# Side-chain replacements in a minibinder against a UPF0158 family protein

The target is a UPF0158 family protein from Flavobacteriaceae.

Target sequence: MKVSKSILNKIAQELDCGNTCYYNTKTDEIISIPYFSDMWDEDDFKEAFEIELKQVKKQKKDLIKLEGLESFESFKIMEQFVGQLPDEALKGELEFVLANKKPFQKFKYLVEESNFRTNWFEFKQNALEKIVE

Starting binder sequence: MLEEVEKAGKELIEAMKGDKSVPPSQAEIYASNFGRLVEVKERKVRKAMKTKSRKKVRKLVKKSVKNLKKVGKKILKMMRNGPHN

Here is the predicted structure of the unmutated complex.
């Protein structure tokens, strides 16, 4: 089964936002639902995403459930990005941040303020698309 | 009274769409998810305006705005910090 690049791109973006994705192998459609957590009131959540919840139940046999990365998988992608980074000064800073507390938050902050913000987004997107495949 | 819910929702959605911590396409996903909650709150207020007293409608509006701000701030925090930290 071969999934188009545009579908892989969409799924990867949804997963990176903390959504659960369901891919219909027969229609190539994607159903995305935010991960239910304590920030949502359960009744509000069910009403807000009622259509998607019903679609998942109706199409269950054709759907592949795709969930976001575990922390260790996300950390590995960050290490891979740092390993191929051409800027030695930033590379050293990021290696230090990844070795300390709150590495995801600090990594994002440093990369966001650098010239490599877009490179990181592209690298991460490509890595996520490969895993989803 | 409904305008207060709409204003709170709009302000938070614009904050999400302007947040540079994530790619623009992801900012739209976060804003869209929050917008679904805003629609739920607006619908409940609109229904209450047809069936409830002015005092009860005002109470619902205050609760709705408080909840929108709480959820919206948590989404903005998740955009900035990522889902793992």

All structures and changes in binding described here are computed predictions, not measurements.

## Trial 1

The binder receives Y30F and K70R. Y30 rests against target C17 and hydrogen-bonds to its backbone, while K70 has no stable partner. Predicted binding is essentially unchanged, and the starting design remains the parent sequence. F30 still meets C17, and R70 grazes target D38 and M39. The tyrosine hydroxyl may therefore be dispensable.

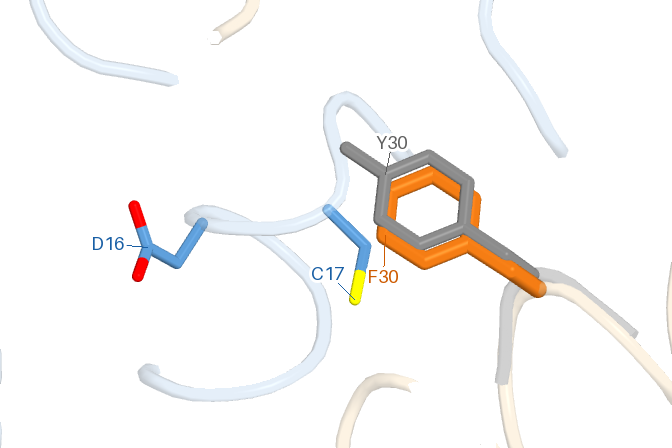
Y30F, with the old side chain in gray, the new one in orange and target D16 and C17 in blue. Throughout, dashed lines are the polar contacts of just the one model drawn; the text counts only contacts that most of the models share.

## Trial 2

The replacements are Q26H, R36K and K69R. Q26 hydrogen-bonds to target D16; R36 bonds to the backbone of target A48, touches F49 and pairs with E52; K69 makes no lasting contact. The modelled interaction holds level, so none is kept. H26 preserves the D16 bond and K36 the salt bridge, which may explain the tolerance.

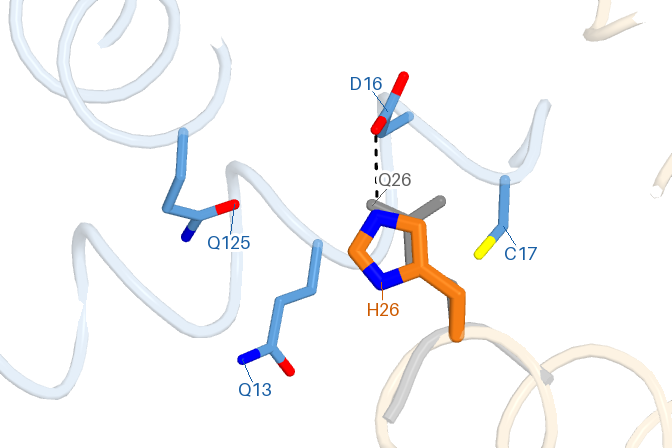
Q26H beside target Q13, D16 and C17.

## Trial 3

R36K is combined with K77R and P83I. Of the old residues, only R36 engages the target, at A48, F49 and E52. The set is predicted to improve binding and enters the parent sequence. K36 retains the salt bridge, while I83, in the C-terminal loop, now lies against target D16, G18 and F36. Added nonpolar contact plausibly helps, although no replacement is tested alone.

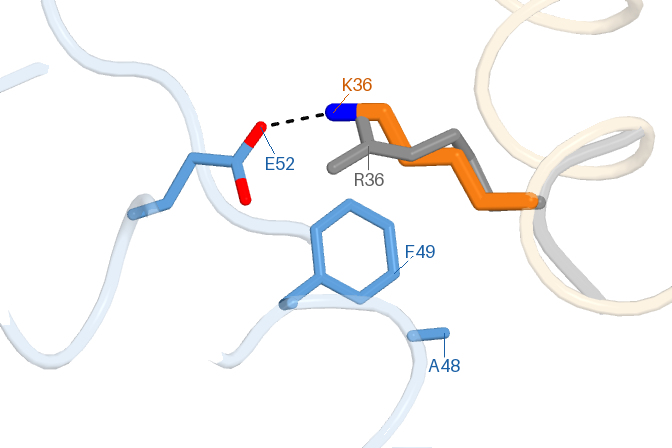
R36K with target A48, F49 and E52.

## Trial 4

This trial introduces P23V, N33F and N81Y. P23 touches target F121, N33 hydrogen-bonds to target N19, and N81 meets target Q105 and bonds to Y109. The modelled interaction gets weaker, and the parent sequence stands. V23 keeps its partner, F33 contacts target N19, S32, P34 and F49, and Y81 stays against Q105. The aromatic rings may not repay the lost hydrogen bonds to N19 and Y109.

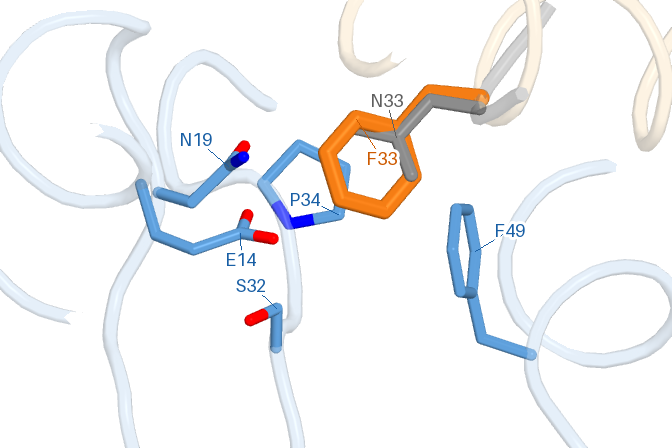
N33F among target N19, S32, P34 and F49.

## Trial 5

I29H and V71L alter residues that lie against target Q13, E14 and C17, and against target M39, respectively. The pair is predicted to impair binding severely and is discarded. H29 hydrogen-bonds to E14, but both it and binder Q26 lose touch with Q13, while L71 reaches target W40. A polar ring may fit poorly on the surface that isoleucine covered, though an effect of L71 cannot be excluded.

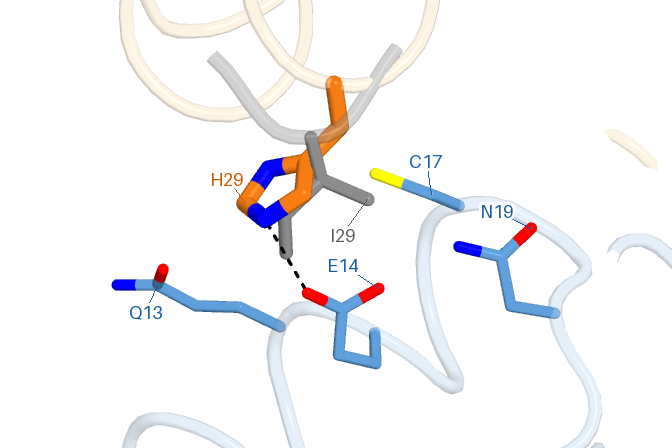
I29H near target Q13, E14 and C17.

## Trial 6

Y30F returns alongside N85S. Y30 contacts target C17 and bonds to its backbone, whereas the terminal N85 has no regular partner. The modelled interaction gets stronger, and both replacements are carried forward. F30 stays against C17, S85 brushes target F104 and Q105, and binder M79 regains a backbone hydrogen bond to target K108. These small shifts do not clearly explain the gain, especially as Y30F was part of a neutral pair in trial 1.

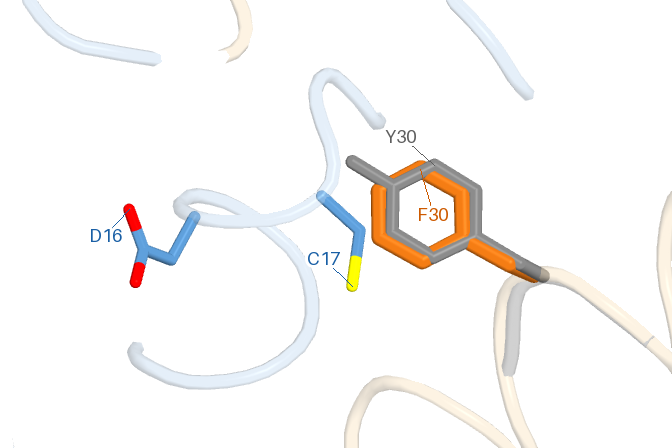
Y30F beside target D16 and C17.

## Trial 7

Binder helix 3 receives N67S, K70R and I75M. N67 skims target D44, K70 is unengaged, and I75 leans on target M39. Predicted binding scarcely moves, leaving the parent sequence as it is. R70 hydrogen-bonds to the M39 backbone and M75 extends to target W40, suggesting that extra contacts with this target loop need not add strength.

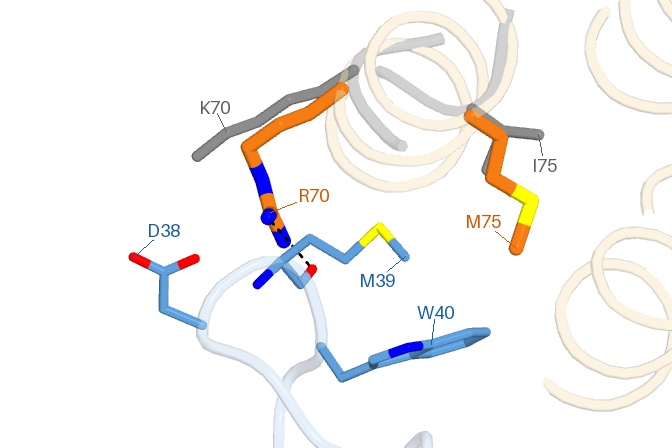
I75M and K70R with target D38, M39 and W40.

## Trial 8

The replacements are N33E, K44E and R80H. N33 hydrogen-bonds to target N19, K44 forms a salt bridge with target D44, and R80 grazes target K108. Together they are predicted to impair binding and are dropped. E33 keeps the N19 bond but sits near target E14, and E44 faces target D44 and E47. Repulsion between carboxylates, along with the lost bridge, is the likely cause.

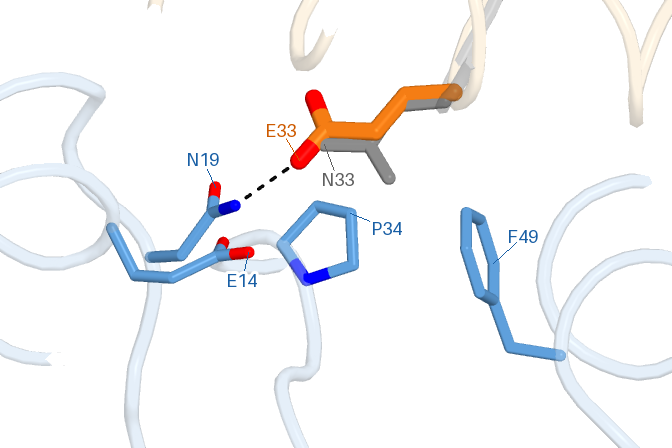
N33E among target E14, N19, P34 and F49.

## Trial 9

Q26K is paired with L37A. Q26 hydrogen-bonds to target Q13 and D16, and L37 nestles against target W40 and D44. The modelled interaction gets much weaker, so neither is retained. K26 trades its hydrogen bonds for a salt bridge with D16, and A37 reaches only W40. The new charge pair probably cannot offset the loss of glutamine's bonds, leucine's bulk, or both.

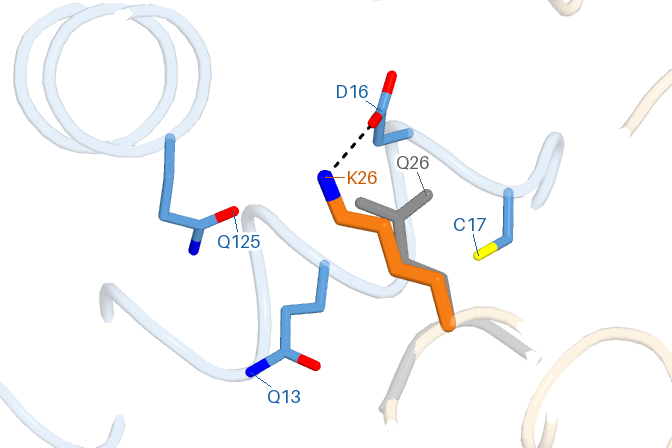
Q26K beside target Q13, D16 and C17.

## Trial 10

K7R and G18S fall in binder helix 1, where neither position holds a target contact. Predicted binding stays about the same, and the parent sequence is kept. The new side chains are also out of contact, which probably accounts for the result.

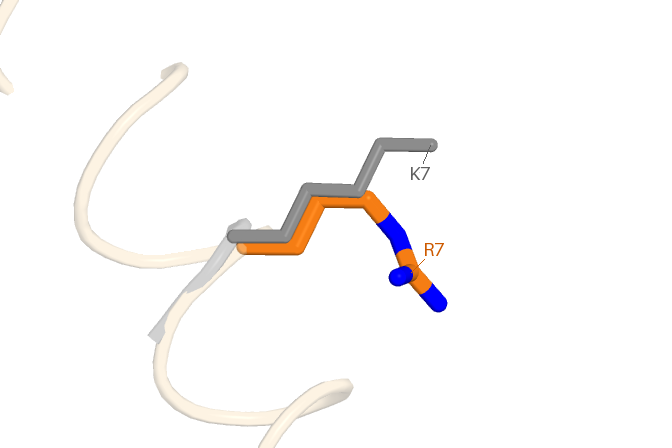
K7R, with no target residue near enough to show.

## Trial 11

S25P and N67S replace a serine that hydrogen-bonds to target Q13 and an asparagine that skims target D44. There is no appreciable change in the modelled interaction, and neither is adopted. P25 rests against Q13, while S67 remains marginal. Contact with the proline ring may substitute for the hydrogen bond.

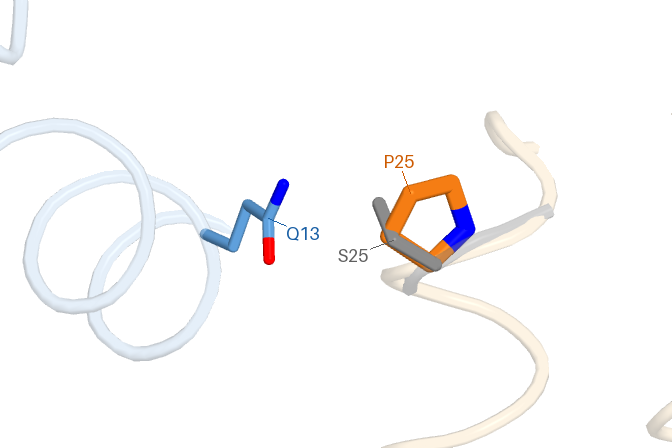
S25P next to target Q13.

## Trial 12

I13T and E14D change binder helix 1 residues that lack stable target partners. The pair leaves predicted binding level and is set aside. T13 and D14 gain no partners, consistent with these positions lying outside the interface.

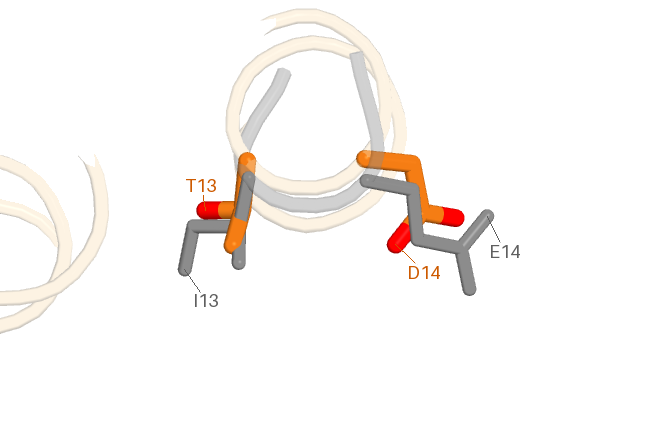
I13T and E14D, with no target residue within drawing range.

## Trial 13

K69R and K70R exchange lysines that make no persistent target contact. The modelled interaction is about as strong as before, and the parent sequence stands. R69 remains free and R70 only brushes target D38 and M39, so conserving charge at these peripheral sites appears to change little.

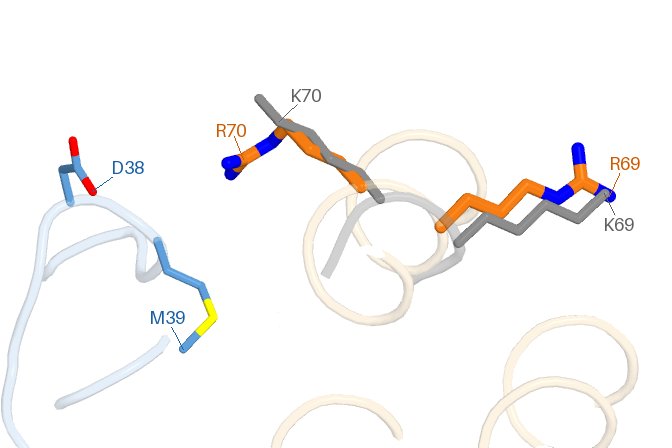
K70R and K69R with target D38 and M39.

## Trial 14

The binder receives Q26L and I83Q. Q26 hydrogen-bonds to target Q13 and D16, while I83 covers target D16, C17 and G18. A large loss of binding is predicted, and both are rejected. L26 keeps its neighbours but cannot hydrogen-bond through its side chain; Q83 bonds to the backbone of target L15 and D16 but covers only G18. This patch may need a polar group at binder position 26, a nonpolar one at 83, or both.

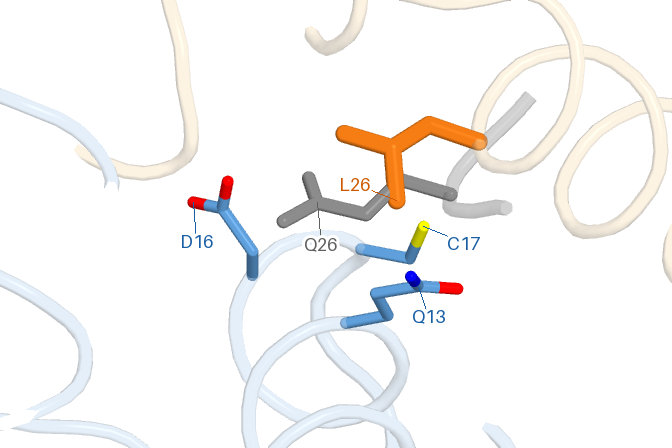
Q26L against target Q13, D16 and C17.

## Trial 15

K36I is tried with G82P. K36 lies along target A48 and F49 and pairs with E52, while G82 grazes target K108. The modelled interaction gets far weaker, and the pair is dropped. I36 keeps the nonpolar contacts without the salt bridge. P82 presses against K108, and the hydrogen bonds from binder M79 to K108 and binder N33 to target N19 disappear. Both the missing charge and a constrained loop could contribute.

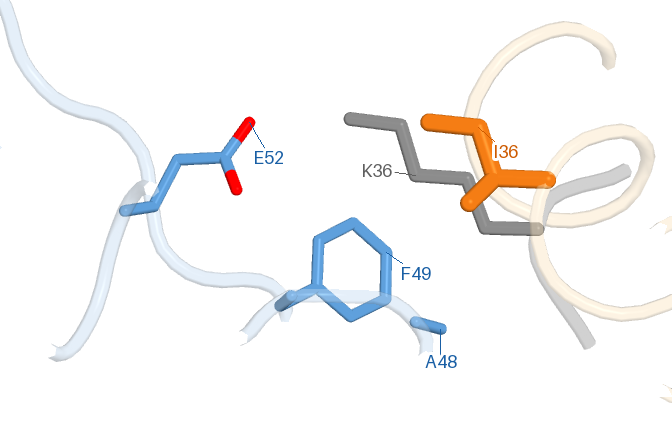
K36I with target A48, F49 and E52.

## Trial 16

S25P and K70R now appear together. S25 hydrogen-bonds to target Q13, and K70 has no settled partner. Binding is predicted to be largely unaffected, so the parent sequence is retained. P25 again leans on Q13 and R70 skims target D38 and M39, supporting the view that both are merely tolerated.

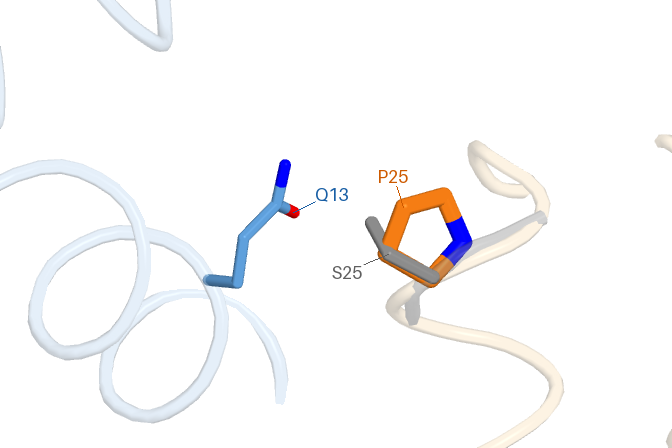
S25P beside target Q13.

## Trial 17

The replacements are K36I, K44R and V71M. K36 and K44 form salt bridges with target E52 and D44, respectively, and V71 lightly touches target M39. The set is predicted to impair binding and is not kept. R44 pairs with target D44 and E47, and M71 meets target M39 and W40, but I36 cannot pair with E52. That loss, shared with trial 15, may outweigh the added contacts.

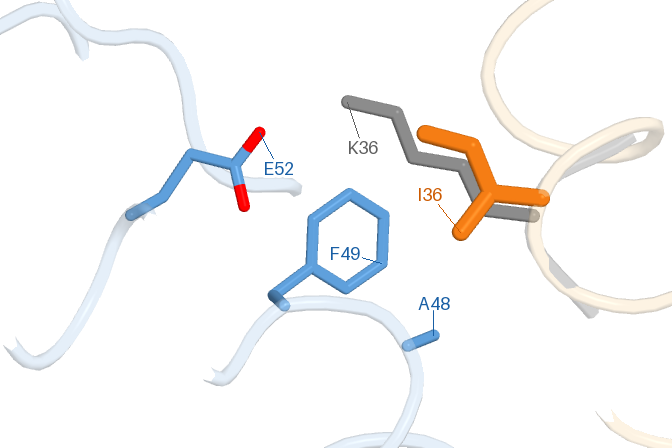
K36I near target A48, F49 and E52.

## Trial 18

This trial makes K20A, N67L and N81E. The K20 backbone bonds to target R117, N67 skims target D44, and N81 rests against target Q105. The modelled interaction gets weaker, and the parent sequence stands. A20 and L67 preserve the old contacts, and E81 adds a hydrogen bond to Q105. The contacts offer no clear explanation, although a more negative binder may suit this acidic target less well.

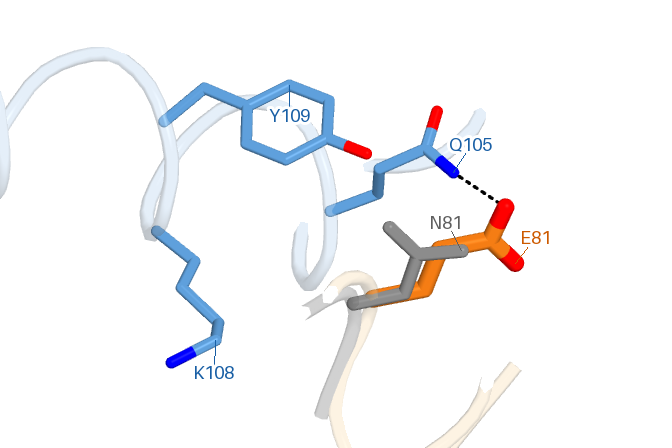
N81E with target Q105, K108 and Y109.

## Trial 19

I29L, K41M and I83V are introduced together. I29 lies against target Q13, E14 and C17, K41 pairs with target D44, and I83 covers target D16 to G18. Predicted binding falls sharply, and all are discarded. L29 keeps its neighbours, but binder Q26 loses Q13; M41 touches D44 without a salt bridge; and V83 shifts to target F36. Any of these changes could underlie the decline.

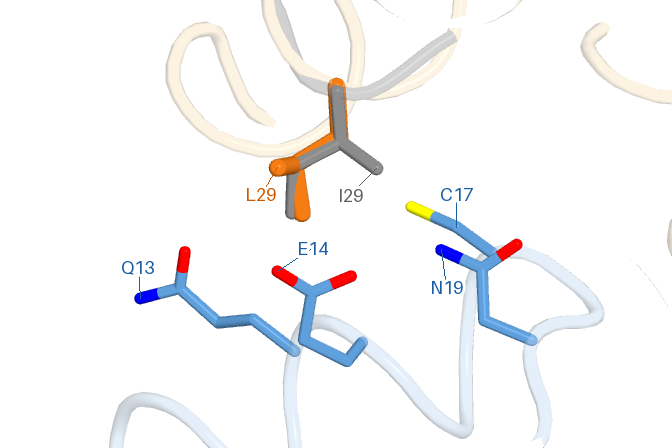
I29L among target Q13, E14 and C17.

## Final design and what the predictions favor

The best design comes from trial 6 and carries Y30F, R36K, K77R, P83I and N85S. Its modelled interaction is much stronger than that of the starting design, and its interface is predicted with confidence.

Final binder sequence: MLEEVEKAGKELIEAMKGDKSVPPSQAEIFASNFGKLVEVKERKVRKAMKTKSRKKVRKLVKKSVKNLKKVGKKILRMMRNGIHS

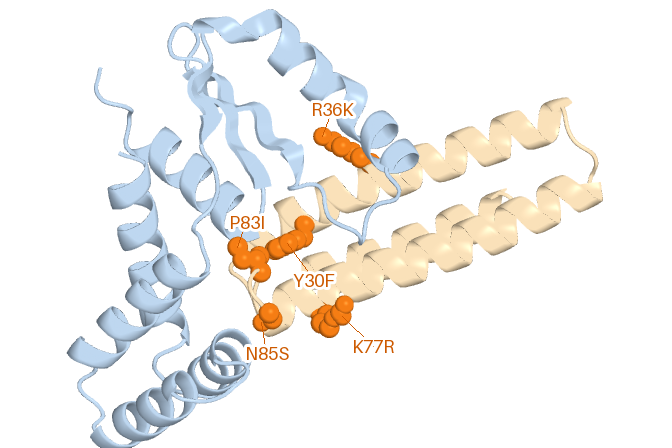
The final complex, with the target in pale blue, the binder in pale orange and side chains that differ from the start as orange spheres.

The predictions favor an interface carried by binder helix 2 and the C-terminal loop, although preferences at single positions are inferred from combined replacements. Around target Q13 to N19, they favor a hydrogen-bonding glutamine or histidine at binder position 26, isoleucine at 29 and 83, an aromatic ring at 30 and asparagine at 33. Facing target D44, E47 and E52, they favor positive side chains at 36, 41 and 44, with leucine at 37 against target W40. Binder R43 pairs with target E47, and binder H84 bonds to target S71 and S74, but neither is varied.

The tested replacements in helix 1 and at binder positions 25, 69 and 70 make little predicted difference. The models argue against placing acids opposite the target's carboxylates, removing salt bridges, shrinking the nonpolar side chains at 37 and 83, and exchanging polar for nonpolar character, or the reverse, at 26, 29, 33 and 83.